The target was an M15 family metallopeptidase from Sphingobacterium: MDKRLNFADKVSLERINKLHPILRNEVKELYLDINFALPKGIRLRISQGLRTISEQDALYAQGRTTKGKIVTQSIGGKSYHNYGLAFDFVLIYDLDGNGTFESVKWDENKYWMQVVNHFKKNGFKWGGDWRFKDSPHFEKTFGVTIQQALNRMKAGDVIYDNKTTYININKI

The starting design was a 73-residue minibinder: QLSLVEQFNQASAAYRRAYLRTGPEDYDLPDYIKALLQDPDFGDPNYDPPGYTPEERYYYRRMRELYRRIKAQ

The site consisted largely of target loops around a polar center formed by Gln48, Arg51, His81, Asp88 and His137. One target loop presented Lys69, Ile70, Val71 and Gln73, and another ran from Trp130 to Asp134. The binder laid the loop between its first two helices across the center, and all three of its helices met target Phe132. All structures and binding changes described here came from computational prediction, and none was measured experimentally.

Each mutant was built on the baseline, the best design up to that point. Mutations always refer to the binder.

Asn9Leu was predicted to weaken binding greatly. In helix 1, Asn9 had hydrogen-bonded to the backbone of target Arg131 and Lys133 while resting against Lys133. A leucine side chain cannot make such bonds, which may be why the mutant could not be placed reliably on the target.

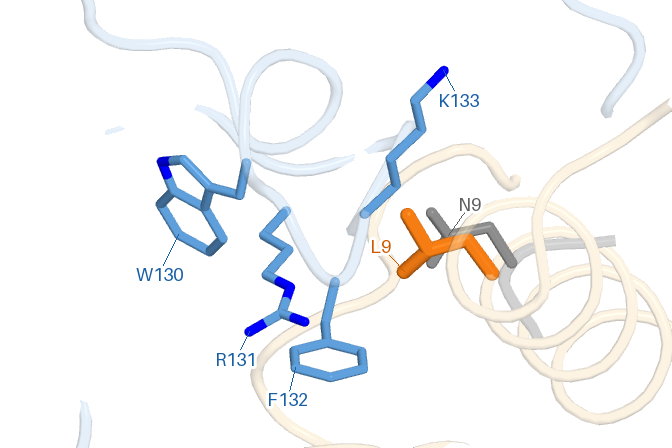
Asn9Leu overlaid on the baseline pose, with the old side chain gray, the new one orange, and target Trp130 to Lys133 blue. Dashes in these pictures mark polar contacts in a single prediction; the text counts only contacts that most of the models share.

Asn9Met also ranked far lower, with no dependable binding mode. Methionine is more flexible than leucine, but flexibility apparently did not make up for the amide's hydrogen bonds to the target backbone.

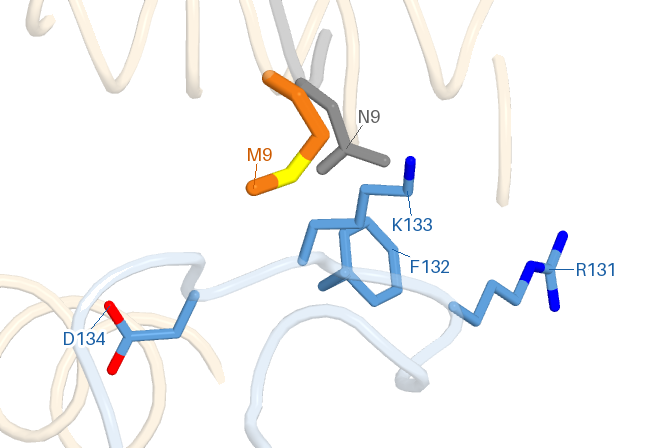
Asn9Met beside target Arg131, Phe132, Lys133 and Asp134.

The triple mutant Asn9Glu/Glu25Ala/Ile33Asp fell far below the baseline. Besides replacing Asn9, it removed the acid that had paired with target Arg45 and put a charge where Ile33 had packed against target Phe132. Its placement was uncertain, and the loss could not be divided among the mutations.

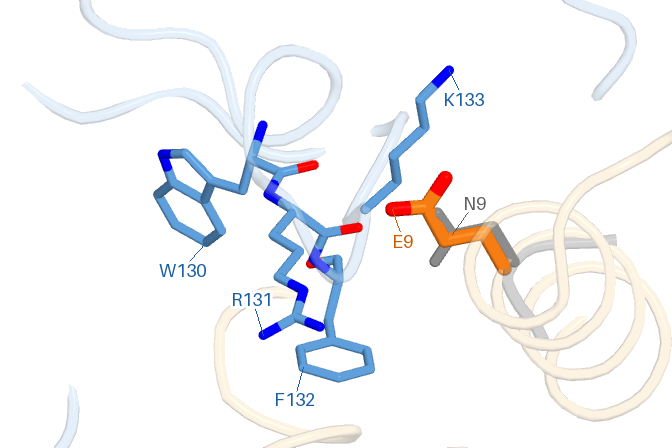
Asn9Glu overlaid on the baseline pose, near target Trp130 to Lys133.

With Asn9Tyr, predicted binding was much weaker, and no trustworthy complex emerged. Tyrosine can form hydrogen bonds, but its hydroxyl sits beyond a bulky ring, probably too far out to meet the backbone groups that asparagine had reached.

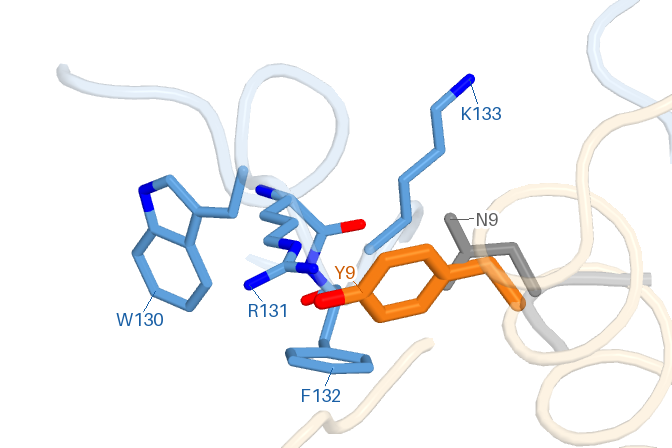
Asn9Tyr superimposed on the baseline pose, with target Trp130 to Lys133.

Phe8Gln ranked far lower. Binder Phe8 had packed against target Phe132, and the mutant had no well-defined position on the target. A polar amide was presumably a poor substitute in this pairing of hydrophobic rings.

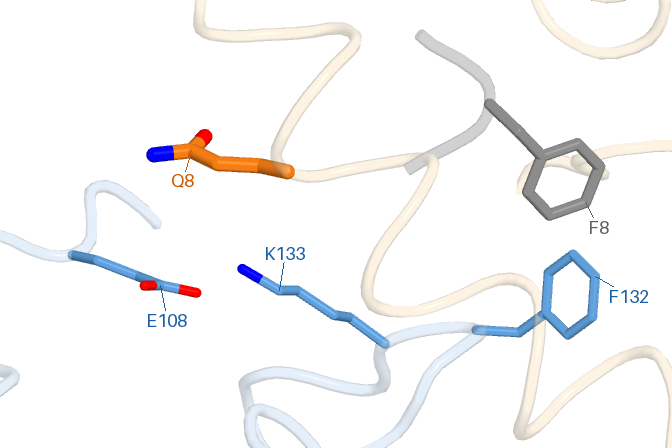
Phe8Gln overlaid on the baseline pose, with target Glu108, Phe132 and Lys133.

Pro30Ala was predicted to strengthen binding and became the baseline. In the binder's central loop, proline had pressed against target Asp88, Asp134 and His137, whereas alanine only grazed Arg51. Binder Asp26 also lost a backbone hydrogen bond to target Arg51, and Tyr27 left target Val71. These losses did not explain the gain, though a smaller, less rigid residue may have let the loop sit more comfortably in the polar center.

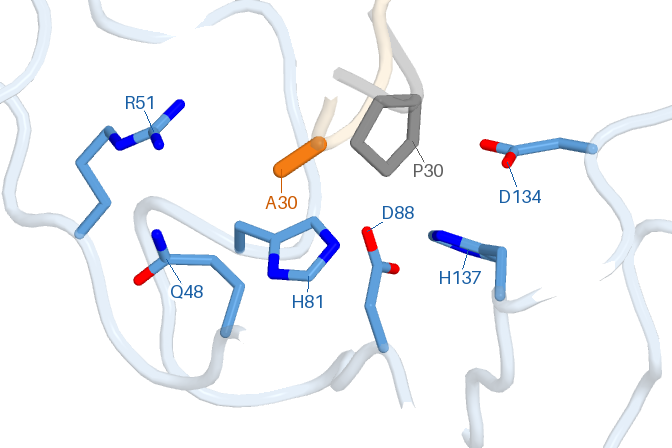
Pro30Ala among target Gln48, Arg51, His81, Asp88, Asp134 and His137.

Pro24Ser ranked lower than this new baseline. Proline had made no consistent contact, and serine gained a hydrogen bond to target Lys69. However, the binder shifted, picking up contacts with target Val71 and Ser79 but bringing its Asp26 near the like-charged target Asp88 and pulling its Ile70 off target Phe132. Those costs may have outweighed the additions.

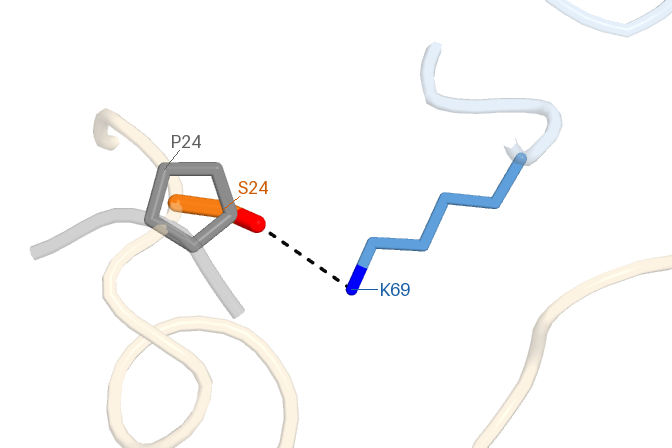
Pro24Ser next to target Lys69.

Tyr67Leu, in helix 3, was predicted to weaken binding. Leucine still packed against target Phe132, and the central loop gained contacts, although binder Leu36 lost target Gln73. The contacts gave no clear cause; perhaps a broad ring covered Phe132 better.

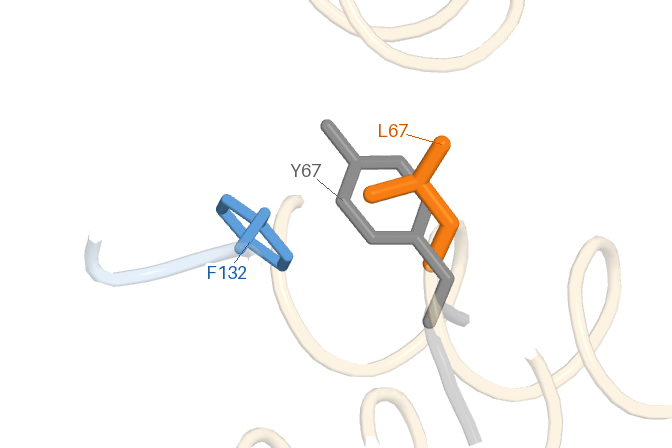
Tyr67Leu beside target Phe132.

Ile70Val also lowered the ranking. Binder Ile70 had packed against target Phe132, while valine, one carbon smaller, only brushed Arg131 and Phe132. It probably lacked the reach to fill the same space.

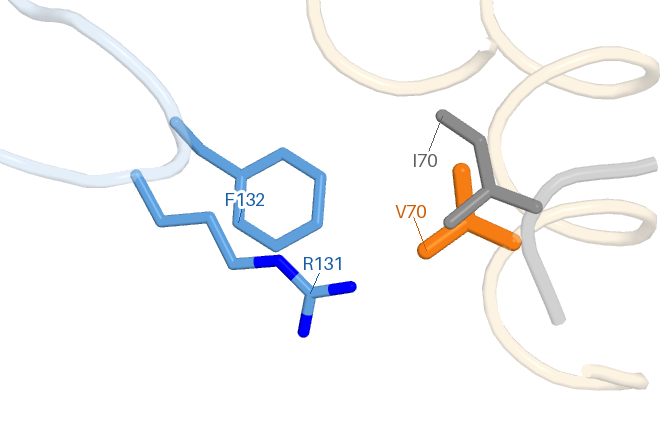
Ile70Val with target Arg131 and Phe132.

For Tyr27Arg/Tyr52Gln/Tyr67Glu, the prediction was far weaker binding, without a credible docked arrangement. Tyr27 had lightly touched target Gln48, while Tyr52 and Tyr67 had packed against target Lys69 and Phe132, respectively. Lost aromatic packing, an acid beside Phe132 and a positive charge near target Arg51 were all plausible causes, but none was tested alone.

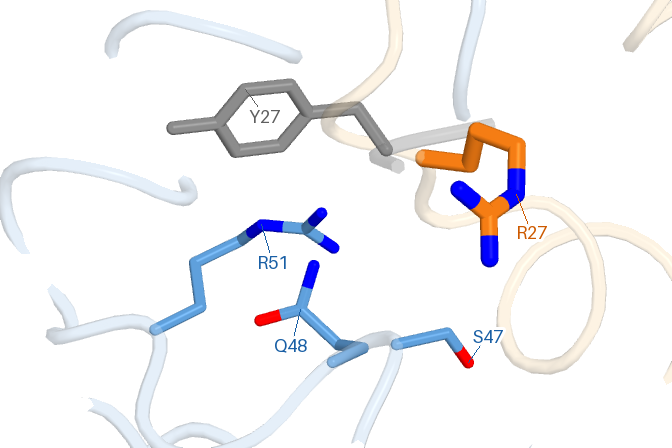
Tyr27Arg near target Ser47, Gln48 and Arg51.

Glu56Asn ranked below the baseline. Glutamate had formed a salt bridge with target Lys69, and the shorter, neutral asparagine made no lasting contact. Binder Thr22 also lost its hydrogen bond to Lys69, and Arg16 came off target Trp106. The acid may have both balanced the lysine's charge and held it in position.

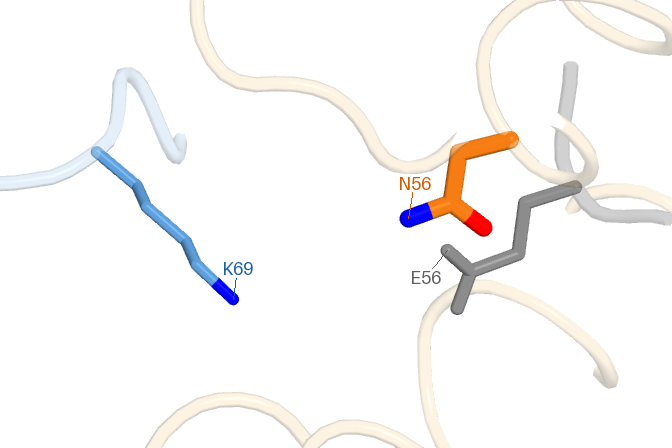
Glu56Asn and target Lys69.

Ile70Leu was expected to bind more weakly. Leucine kept the packing against target Phe132, while the central loop gained contacts with target Gln48 and Val71 and binder Arg16 lost target Trp106. This mixed picture left the cause open, but together with the valine result it suggested that isoleucine's shape mattered as well as its size.

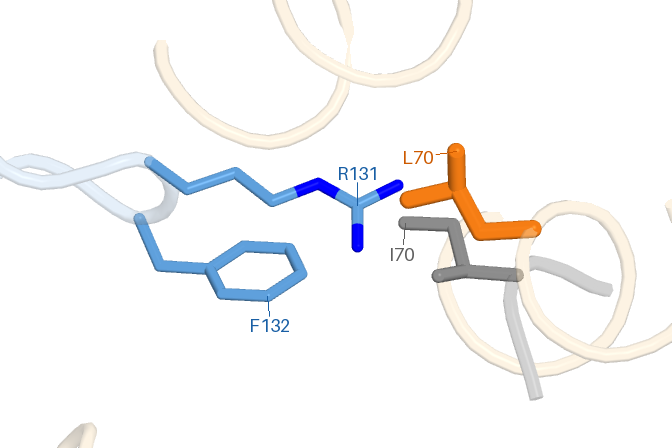
Ile70Leu beside target Arg131 and Phe132.

Ser12Phe ranked lower. Serine had only skimmed target Lys133, and the much larger ring did little more against Lys133 and Asp134, although binder Tyr32 gained packing with target Gln73. A hydrophobic group with little to bury itself against was probably ill suited to these charged neighbors.

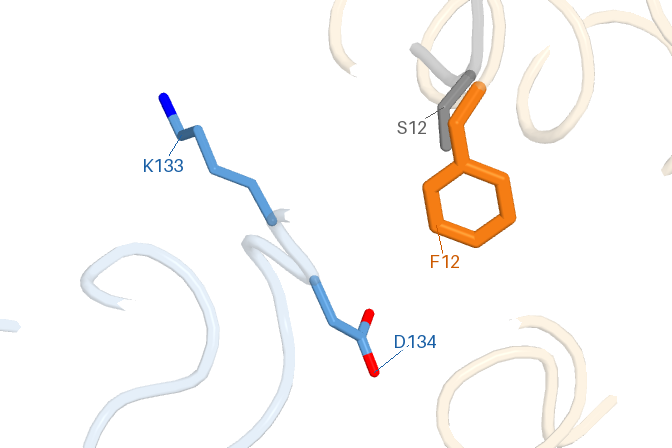
Ser12Phe near target Lys133 and Asp134.

Asn9Glu, now on its own, was predicted to weaken binding sharply, leaving the binder's placement unresolved. Polarity alone was evidently not enough. Glutamate is longer than asparagine and cannot donate a hydrogen bond, so like leucine, methionine and tyrosine it probably could not reproduce the fit to the target backbone.

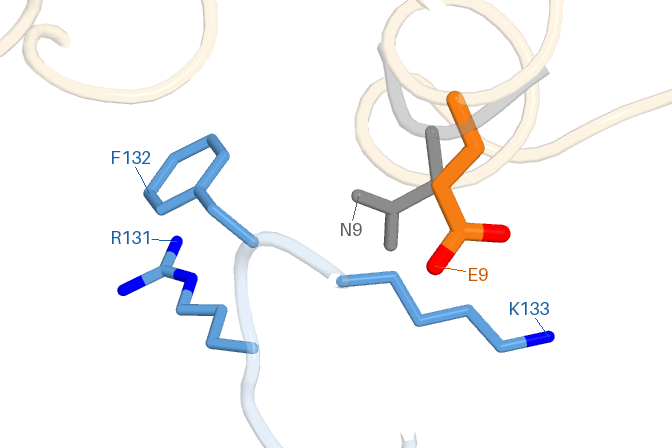
Asn9Glu with target Arg131, Phe132 and Lys133.

Tyr19Met ranked higher and joined Pro30Ala in the baseline. Tyrosine had rested on target Val71, whereas methionine lay against Lys69, and binder Arg16 gained a salt bridge to target Asp88. The flexible, nonpolar side chain may have suited the hydrocarbon stem of the lysine, though the benefit could also have been indirect.

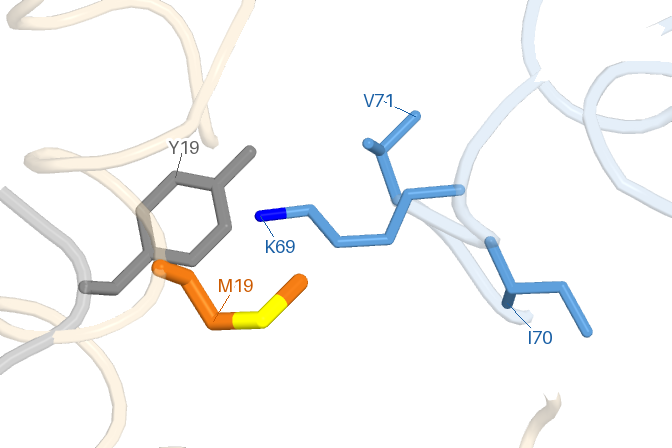
Tyr19Met beside target Lys69, Ile70 and Val71.

Arg21Glu/Lys34Gln/Gly51Asn was predicted to strengthen binding, and all three mutations were carried forward. Position 21 had no stable contact before or after. Lys34 had packed against target Trp130, while glutamine only grazed Trp130 and Phe132. Where Gly51 had scarcely reached target Lys69, asparagine packed against it and hydrogen-bonded to the backbone of Gly68. Binder Tyr27 also gained a hydrogen bond to the backbone of target Val71. Asn51 offered the most visible explanation, but its contribution was not isolated.

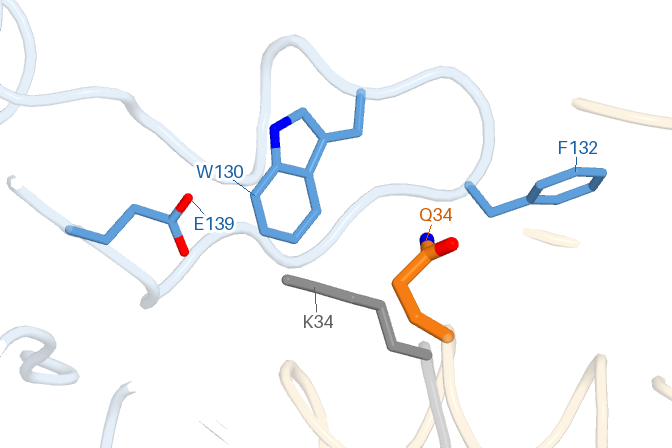
Lys34Gln with target Trp130, Phe132 and Glu139.

Pro24Ser/Tyr27Glu/Ala35Ser ranked higher and became the baseline. Tyr27 had engaged target Val71; glutamate instead formed a salt bridge with target Arg15, packed against Gln48, and hydrogen-bonded through its own backbone to Gln48 and Arg51. Ser35 kept alanine's contact with target Ser74, added packing against Gln73 and hydrogen-bonded to that residue's backbone. Ser24 lightly touched target Val71, where proline had had no regular partner.

Nearby, binder Asp26 engaged target Trp106, and Asp28 traded target Gln48 for Leu59 while escaping the like charge of Asp88. Better charge matching across the loop may have helped, although no single mutation could be credited. Pro24Ser had ranked lower alone on an earlier baseline, so it was either offset here or behaved differently among its new neighbors.

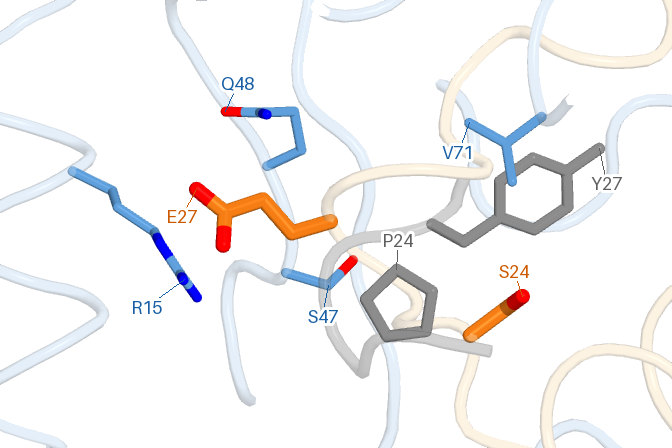
Tyr27Glu and Pro24Ser, with the previous binder overlaid on the new pose, near target Arg15, Ser47, Gln48 and Val71.

This mutant was the best design overall, ranking far above the start with a confidently predicted interface. It carried Tyr19Met/Arg21Glu/Pro24Ser/Tyr27Glu/Pro30Ala/Lys34Gln/Ala35Ser/Gly51Asn.

Its sequence was: QLSLVEQFNQASAAYRRAMLETGSEDEDLADYIQSLLQDPDFGDPNYDPPNYTPEERYYYRRMRELYRRIKAQ

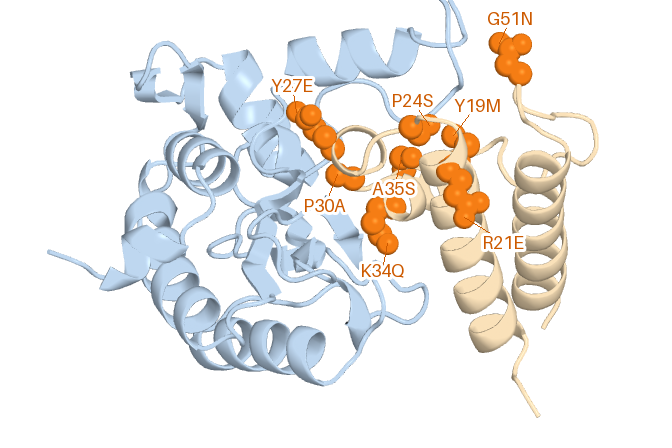
The final complex, with the target pale blue, the binder pale orange, and side chains that differ from the start as orange spheres.

Overall, the predictions favored a binder that held both flanking target loops. On one side, this meant asparagine at binder position 9 for the backbone of target Arg131 and Lys133, with aromatic residues at 8 and 67 and isoleucine at 70 around target Phe132. On the other, it meant surrounding target Lys69 with an acid at 56, a flexible nonpolar chain at 19 and a hydrogen bond from Thr22. In the center, alanine was preferred to proline at 30. Glutamate at 27 for target Arg15, and small polar side chains at 35 and 51 for the target backbone, were also favored, though only as parts of combinations.

The predictions argued against replacing Asn9, making the side chains around target Phe132 smaller, polar or differently branched, removing the acid at 56, or placing a bulky ring at 12. They also cautioned against accepting a new hydrogen bond that came with like charges drawn together and hydrophobic packing lost elsewhere.